Nanobody substitutions at the edge of a resolvase N-terminal domain

An isoleucine on a strand of the target, flanked by glutamates and lying near a helix that bears a lysine, is the landmark of this site. The target is the N-terminal domain of a Ruminococcus resolvase, and the binder is a nanobody. All structures and outcomes here are computed, with each substitution judged from a predicted complex and none measured.

Target sequence: MAKQTTYNVGIYVRLSQEDERAGESLSIENQKKMLTEYVSKQEGWNLIEICEDDGYSGTSFDRPGIKQILDDAKSGKINLILCKDLSRFGRNYIEVGQYIDYIFPSFNIRFIALSDNVDTLDRNSSAMDLI

Starting nanobody: QVQLVEYGGGSVQAGGYLRLSCVASGSSFIVLNMGWYRQAPGKERELVASIFINGNANYADSVKGRFTISRDNAKNTVYLQMNSLKPEDTAVYYCAAYVYRSGNSDYWGQGTQVTVSS

Modelled complex:
């Protein structure tokens, strides 16, 4: 049986106004630069789209960029979601855990948060241990 | 606000070669995919070759083994090396790019004529 060797990648980036004022989080531009550079070096990873939520809190999934990338993952337009860290994806750890442990696997979607060393293809890690 | 400009079209004899290039310019954009389409008189526009940011390329069956697409991400430039040209390769060649700027959208060049005489 052939392994999954090709991924259709969606990059997700987010920054809240609070993150920006605090100065400790990467800007939207730097998140995009870091993530696109990473994808460009991965054999078999085709960058399909970038979805962005600039000026949005991660406390709910009622954000246009996150809705778009989740819809595209569900429909099969993409099968890998890449973000800088878990807090970019969401700050509600119960909801984040549900996506990582149940929803993404059920749709055969790979999820990666680079800075947190989260990769759902690596089944030895749990999102709850990293939040 | 992203512009694509093609270079390198022209006329050659059958069996010859040409190299096309296309430069994407503008501010604050990321090119996700670039490629070449062609349209001969009386025919529909068809994909010739495309290439993702990671270098993964796709080719139309009619050009496999003769054409090679490559890209320089630092220059936002795509190249098409066309070898063993045939009269049926005669067409207007259009550069196309799928680009993220404030959303994901397609951009097209003005086209460059390629003529292959027998």
């Amino acid at each position: 049986m052939a392994k999954q060797t090709t991924y259709n990648v969606g990059i997700y980036v987010r920054l809240s106004q609070e993150d920006e004022r605090a100065g400790e989080s990467l800007s939207i531009e730097n998140q995009k630069k870091m993530l696109t550079e990473y994808v460009s070096k991965q054999e078999g990873w085709n960058l399909i789209e970038i979805c962005e939520d600039d000026g949005y809190s991660g406390t709910s999934f009622d954000r246009p960029g996150i809705k778009q990338i989740l819809d595209d993952a569900k429909s099969g337009k993409i099968n890998l979601i890449l973000c800088k860290d878990l807090s970019r994806f969401g700050r509600n750890y119960i909801e984040v855990g549900q996506y990582i442990d149940y929803i993404f696997p059920s749709f055969n979607i790979r999820f990666i948060a680079l800075s947190d060393n989260v990769d759902t293809l690596d089944r030895n890690s749990s999102a709850m241990d990293l939040i | 606000q992203v512009q694509l400009v093609e270079y390198g079209g022209g006329s050659v004899q059958a069996g010859g070669y040409l190299r096309l290039s296309c430069v994407a310019s503008g501010s604050s954009f990321i090119v996700l995919n670039m490629g070449w389409y062609r349209q001969a008189p009386g025919k529909e526009r068809e994909l010739v070759a495309s290439i993702f940011i990671n270098g993964n390329a796709n080719y139309a069956d009619s050009v496999k083994g003769r054409f090679t697409i490559s890209r320089d991400n630092a220059k936002n430039t795509v190249y098409l090396q066309m070898n063993s040209l045939k009269p049926e390769d005669t067409a207007v060649y259009y550069c196309a790019a799928y680009v993220y700027r404030s959303g994901n959208s397609d951009y097209w060049g003005q086209g460059t004529q390629v003529t292959v005489s027998s």

Numbering runs sequentially along each chain and follows no antibody scheme. Each step makes one substitution in the baseline, the best design up to that point.

Step 1 puts tyrosine in place of Asn104 in the nanobody's CDR3, and the design ranks worse. The asparagine rests against target Glu49 and hydrogen-bonds to the backbone of target Ile50. The variant has no reliable placement, so its contacts are unknown, but a long aromatic side chain probably cannot reproduce that short-range bond.

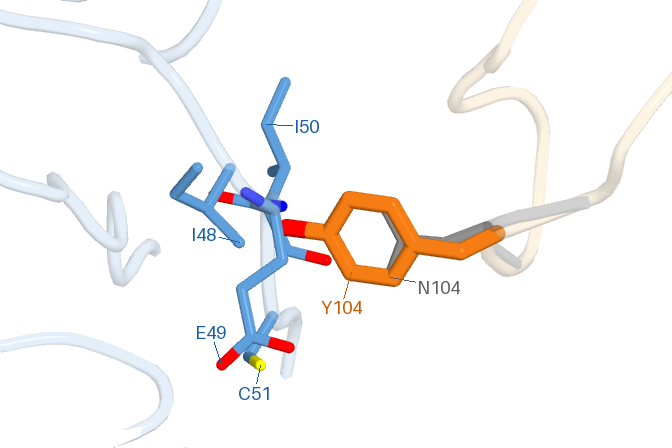
Tyrosine (orange) in place of Asn104 (gray), overlaid on the baseline pose, with target residues Ile48 to Cys51 in blue. The close-ups each come from a single predicted structure, whose polar contacts are dashed; the text follows the consensus of the predictions, so the two can differ.

With glycine in place of Asn54 in CDR2, step 2 comes out behind in the prediction. Asn54 lies against target Ser40 and hydrogen-bonds to the backbone of Gln42 and Trp45, where the target's helix turns into a strand. Glycine has no side chain to make these bonds, which may be why the model finds no convincing complex.

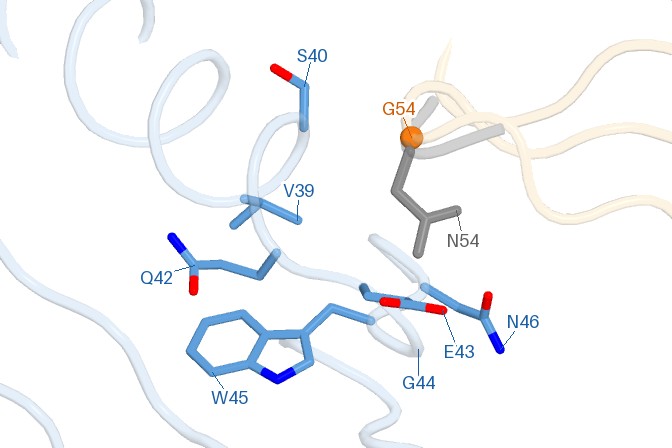
Glycine in place of Asn54, near target Ser40, Gln42 and Trp45.

Step 3 tries glycine in place of Leu32 in CDR1, and the modelled interaction gets weaker. The leucine covers target Leu47, Glu49 and Ile50. Removing it presumably leaves a gap over this largely nonpolar patch, and the nanobody's position becomes uncertain.

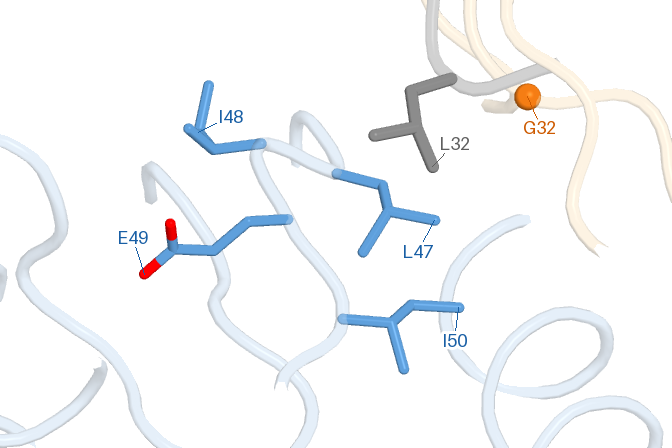
Glycine in place of Leu32, beside target Leu47 to Ile50.

Glutamate in place of Tyr100 in CDR3, in step 4, ranks better. The tyrosine lies against target Lys32 and Ile50 and hydrogen-bonds to Glu52. Glutamate keeps the first two contacts and adds a salt bridge to Lys32, although it gives up the bond to Glu52 and brings a like charge close to it. The attraction to the lysine appears to outweigh that cost, and Glu100 enters the baseline.

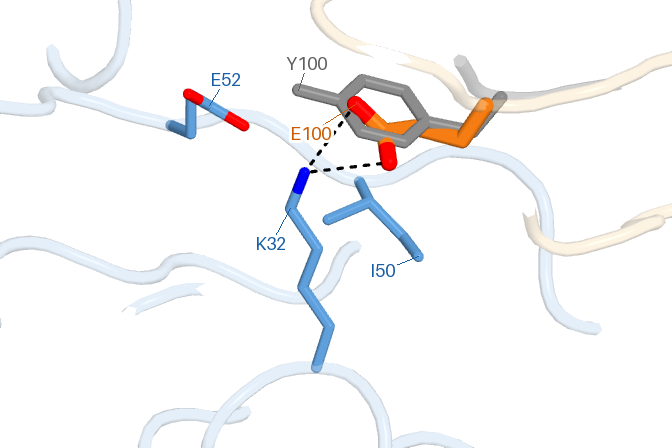
Glutamate in place of Tyr100, with target Lys32, Ile50 and Glu52.

In step 5, valine in place of the nanobody's Asn104 is predicted to bind far more weakly. In the current baseline, the asparagine's contribution is its hydrogen bond to the backbone of target Ile50. Valine's side chain cannot form it, and no dependable pose emerges. Since both a large and a small replacement lose ground, the amide seems to matter more than size alone.

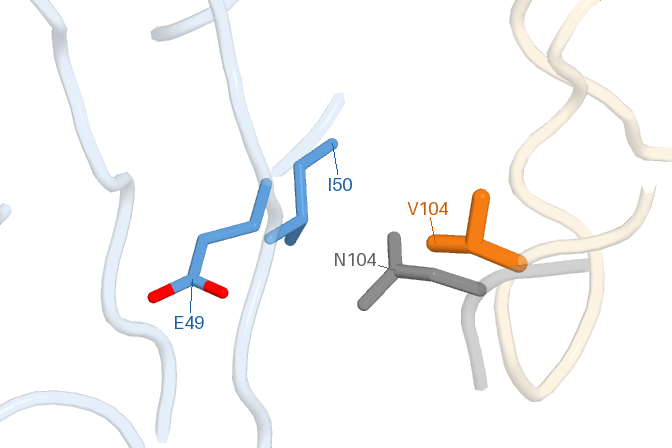
Valine in place of Asn104, next to target Glu49 and Ile50.

Step 6 brings leucine in place of Phe52 in CDR2, and the design falls far behind. The phenylalanine ring lies on target Asn46 and Ile48, whereas the variant cannot be placed with confidence. Leucine is also hydrophobic, so the loss suggests that this surface needs the breadth of a flat ring.

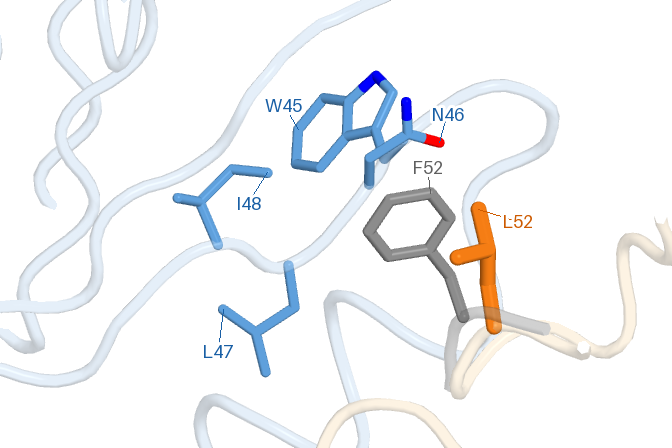
Leucine in place of Phe52, facing target Trp45 to Ile48.

Tyrosine in place of the nanobody's Leu32 makes the modelled interaction much weaker in step 7. The leucine's fit against target Leu47, Glu49 and Ile50 gives way to an uncertain complex. A rigid ring with a polar tip may be too long for the space.

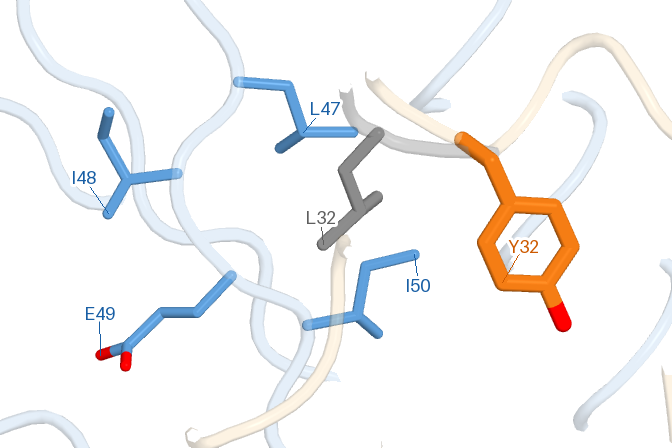
Tyrosine in place of Leu32, beside target Leu47 to Ile50.

Step 8, tyrosine in place of the nanobody's Phe52, comes out ahead in the prediction. The ring rests on target Asn46 and Ile48 as before, and the hydroxyl makes no identified hydrogen bond, so the contacts do not explain the gain. Tyr52 is carried forward alongside Glu100.

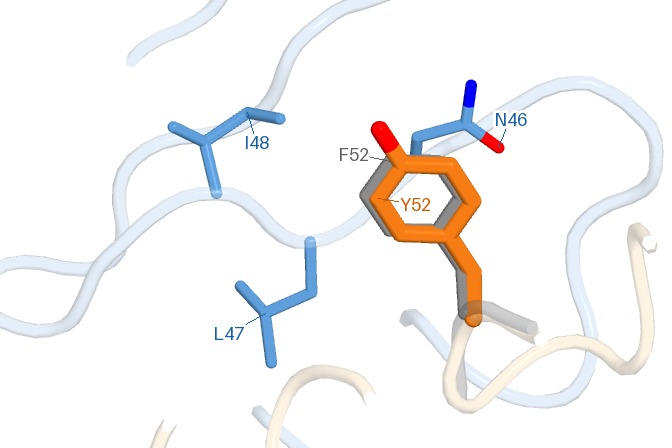
Tyrosine in place of Phe52, facing target Asn46, Leu47 and Ile48.

With asparagine in place of the nanobody's Leu32, step 9 ranks far worse, and the model cannot settle on a binding arrangement. Asparagine is fairly close to leucine in shape, but it would set a polar amide against target Leu47 and Ile50. Shielding that group from water without supplying a bonding partner is a likely penalty.

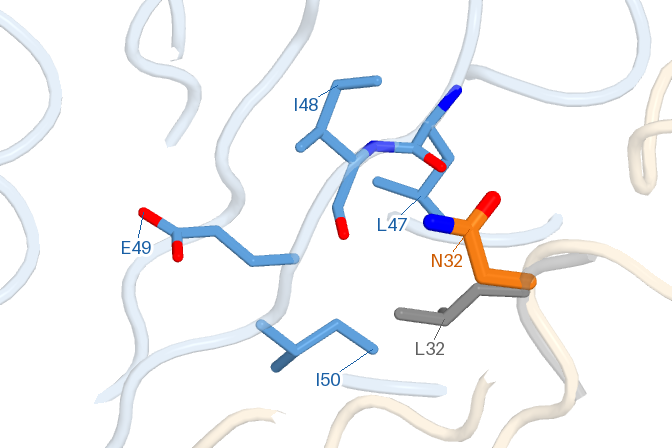
Asparagine in place of Leu32, overlaid on the baseline pose near target Leu47 to Ile50.

Step 10 places leucine in CDR3 in place of Glu100, and predicted binding weakens sharply. Leucine would relieve the repulsion from target Glu52, but it cannot keep the salt bridge to Lys32, and no trustworthy pose results. Tyrosine and glutamate each make a polar contact here, so nonpolar packing alone seems insufficient.

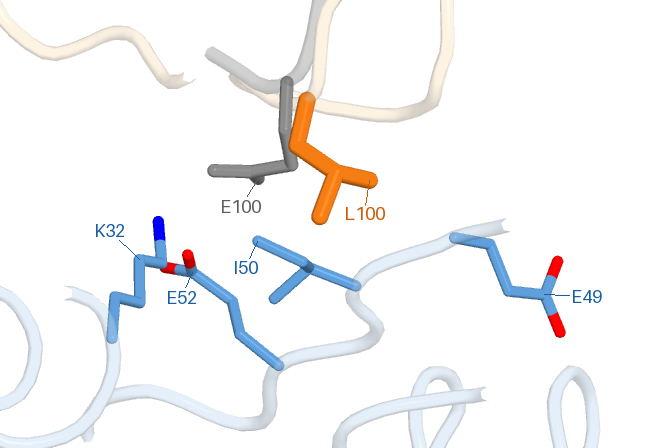
Leucine in place of Glu100, overlaid on the baseline pose near target Lys32, Ile50 and Glu52.

Leucine in place of Ile30 in CDR1, in step 11, comes out far behind. The isoleucine spans the target's helix and strand, touching Lys32, Thr36 and Ile50, while the variant's placement is unresolved. The two side chains are isomers, which suggests that branching next to the backbone matters, either for the fit or for the shape of the loop.

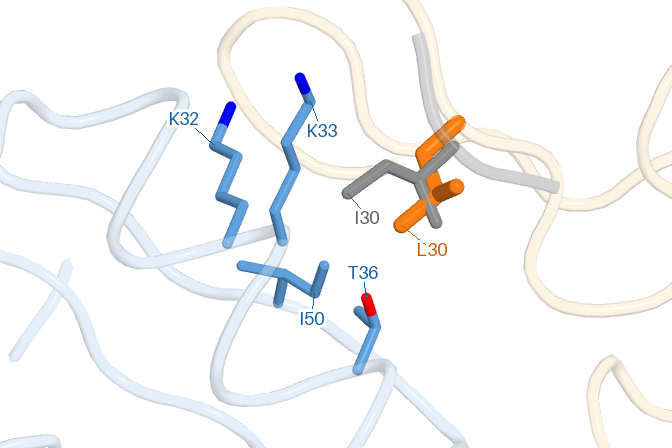
Leucine in place of Ile30, near target Lys32, Lys33, Thr36 and Ile50.

In step 12, phenylalanine in place of the nanobody's Asn54 ranks much worse, with no credible complex. The ring cannot replace the amide's bonds to the backbone of target Gln42 and Trp45, and it may crowd Ser40. Glycine lacks the same bonding ability, pointing to a shared cause.

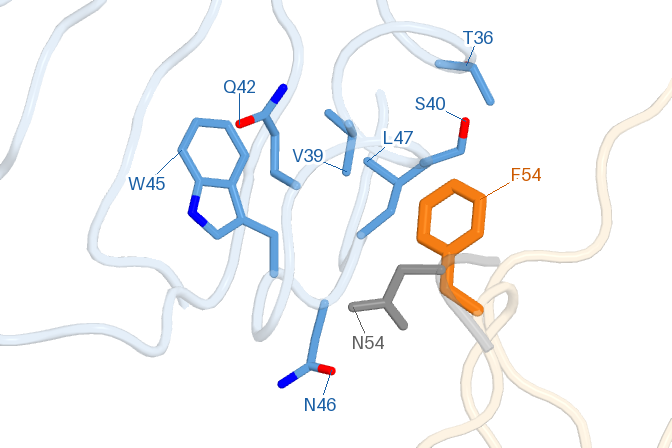
Phenylalanine in place of Asn54, near target Ser40, Gln42 and Trp45.

Step 13 introduces tryptophan in place of the nanobody's Leu32 and is predicted to bind much more weakly. The model offers no firm pose, and the double ring is probably too bulky for leucine's seat on target Leu47, Glu49 and Ile50. Together with glycine, tyrosine and asparagine, it suggests a position selective for both size and nonpolar character.

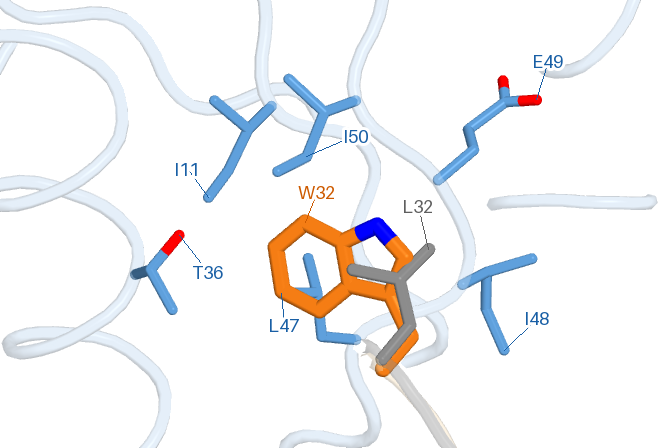
Tryptophan in place of Leu32, overlaid on the baseline pose near target Thr36 and Leu47 to Ile50.

With asparagine in place of the nanobody's Glu100, the modelled interaction gets stronger in step 14. The salt bridge to target Lys32 becomes a hydrogen bond, and the like-charge contact with Glu52 disappears. Asparagine still touches Ile50 and now bonds to its backbone, while the backbone of nanobody Arg101 gains a bond to Lys32. A short, neutral amide apparently engages the lysine and the strand together without an electrostatic penalty. The baseline now carries Asn100.

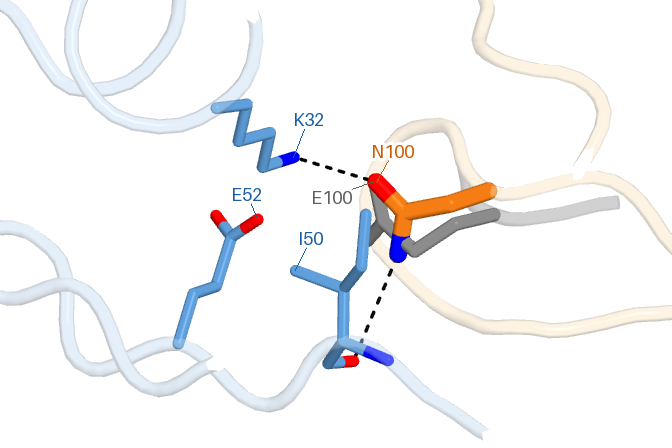
Asparagine in place of Glu100, with target Lys32, Ile50 and Glu52.

Step 15 tests leucine in place of the nanobody's Tyr52, and the design ranks far worse. Leucine keeps the contact with target Asn46 but loses Ile48. Nanobody Asn54 gains a hydrogen bond to Asn46, yet Ile30 comes away from target Lys32, Thr36 and Ile50. The ring may therefore help to position the whole nanobody, in keeping with step 6.

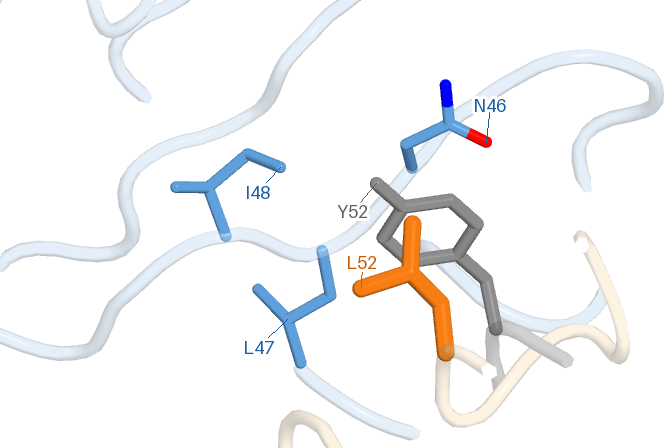
Leucine in place of Tyr52, facing target Asn46, Leu47 and Ile48.

The best design overall is that of step 14, with tyrosine in place of Phe52 and asparagine in place of Tyr100. It ranks far better than the starting nanobody, and its interface is predicted with confidence.

Final nanobody: QVQLVEYGGGSVQAGGYLRLSCVASGSSFIVLNMGWYRQAPGKERELVASIYINGNANYADSVKGRFTISRDNAKNTVYLQMNSLKPEDTAVYYCAAYVNRSGNSDYWGQGTQVTVSS

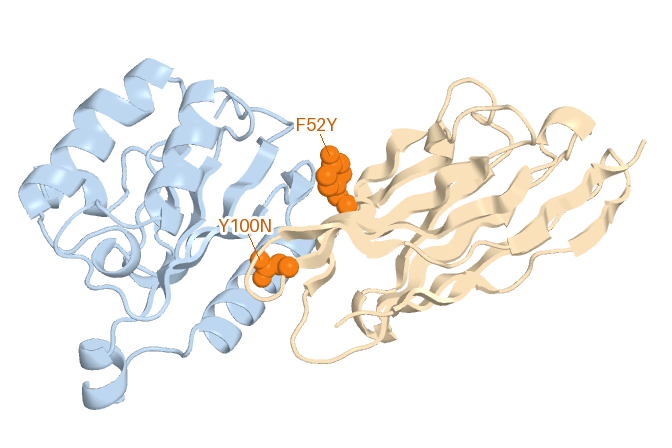
The final complex, with the target in pale blue, the nanobody in pale orange and the substituted side chains Tyr52 and Asn100 as orange spheres.

Against this target, the predictions favor closely fitted nonpolar side chains combined with short amides that reach the target's backbone. The nanobody's nonpolar contacts are best served by isoleucine at 30, between the target's helix and Ile50, leucine at 32, over target Leu47 and Ile50, and an aromatic ring at 52, preferably tyrosine, on target Asn46 and Ile48. Asparagine is favored at nanobody position 54, for the backbone of target Gln42 and Trp45, and at 100 and 104, for the backbone of Ile50, with Asn100 also holding Lys32. Nanobody Ile53 lies on target Ser40 and Leu47, Asn56 bonds to target Asn46, and Arg101 contributes its backbone, but these positions are not varied and their preferences remain unknown.

The predictions disfavor replacing the amides with glycine, aliphatic or aromatic side chains, and putting anything tiny, polar or bulky at nanobody position 32. A negative charge at 100 is workable but less favored than the neutral amide, probably because target Glu52 is close. Even seemingly mild substitutions, such as leucine at 30 or 52, carry a large predicted cost.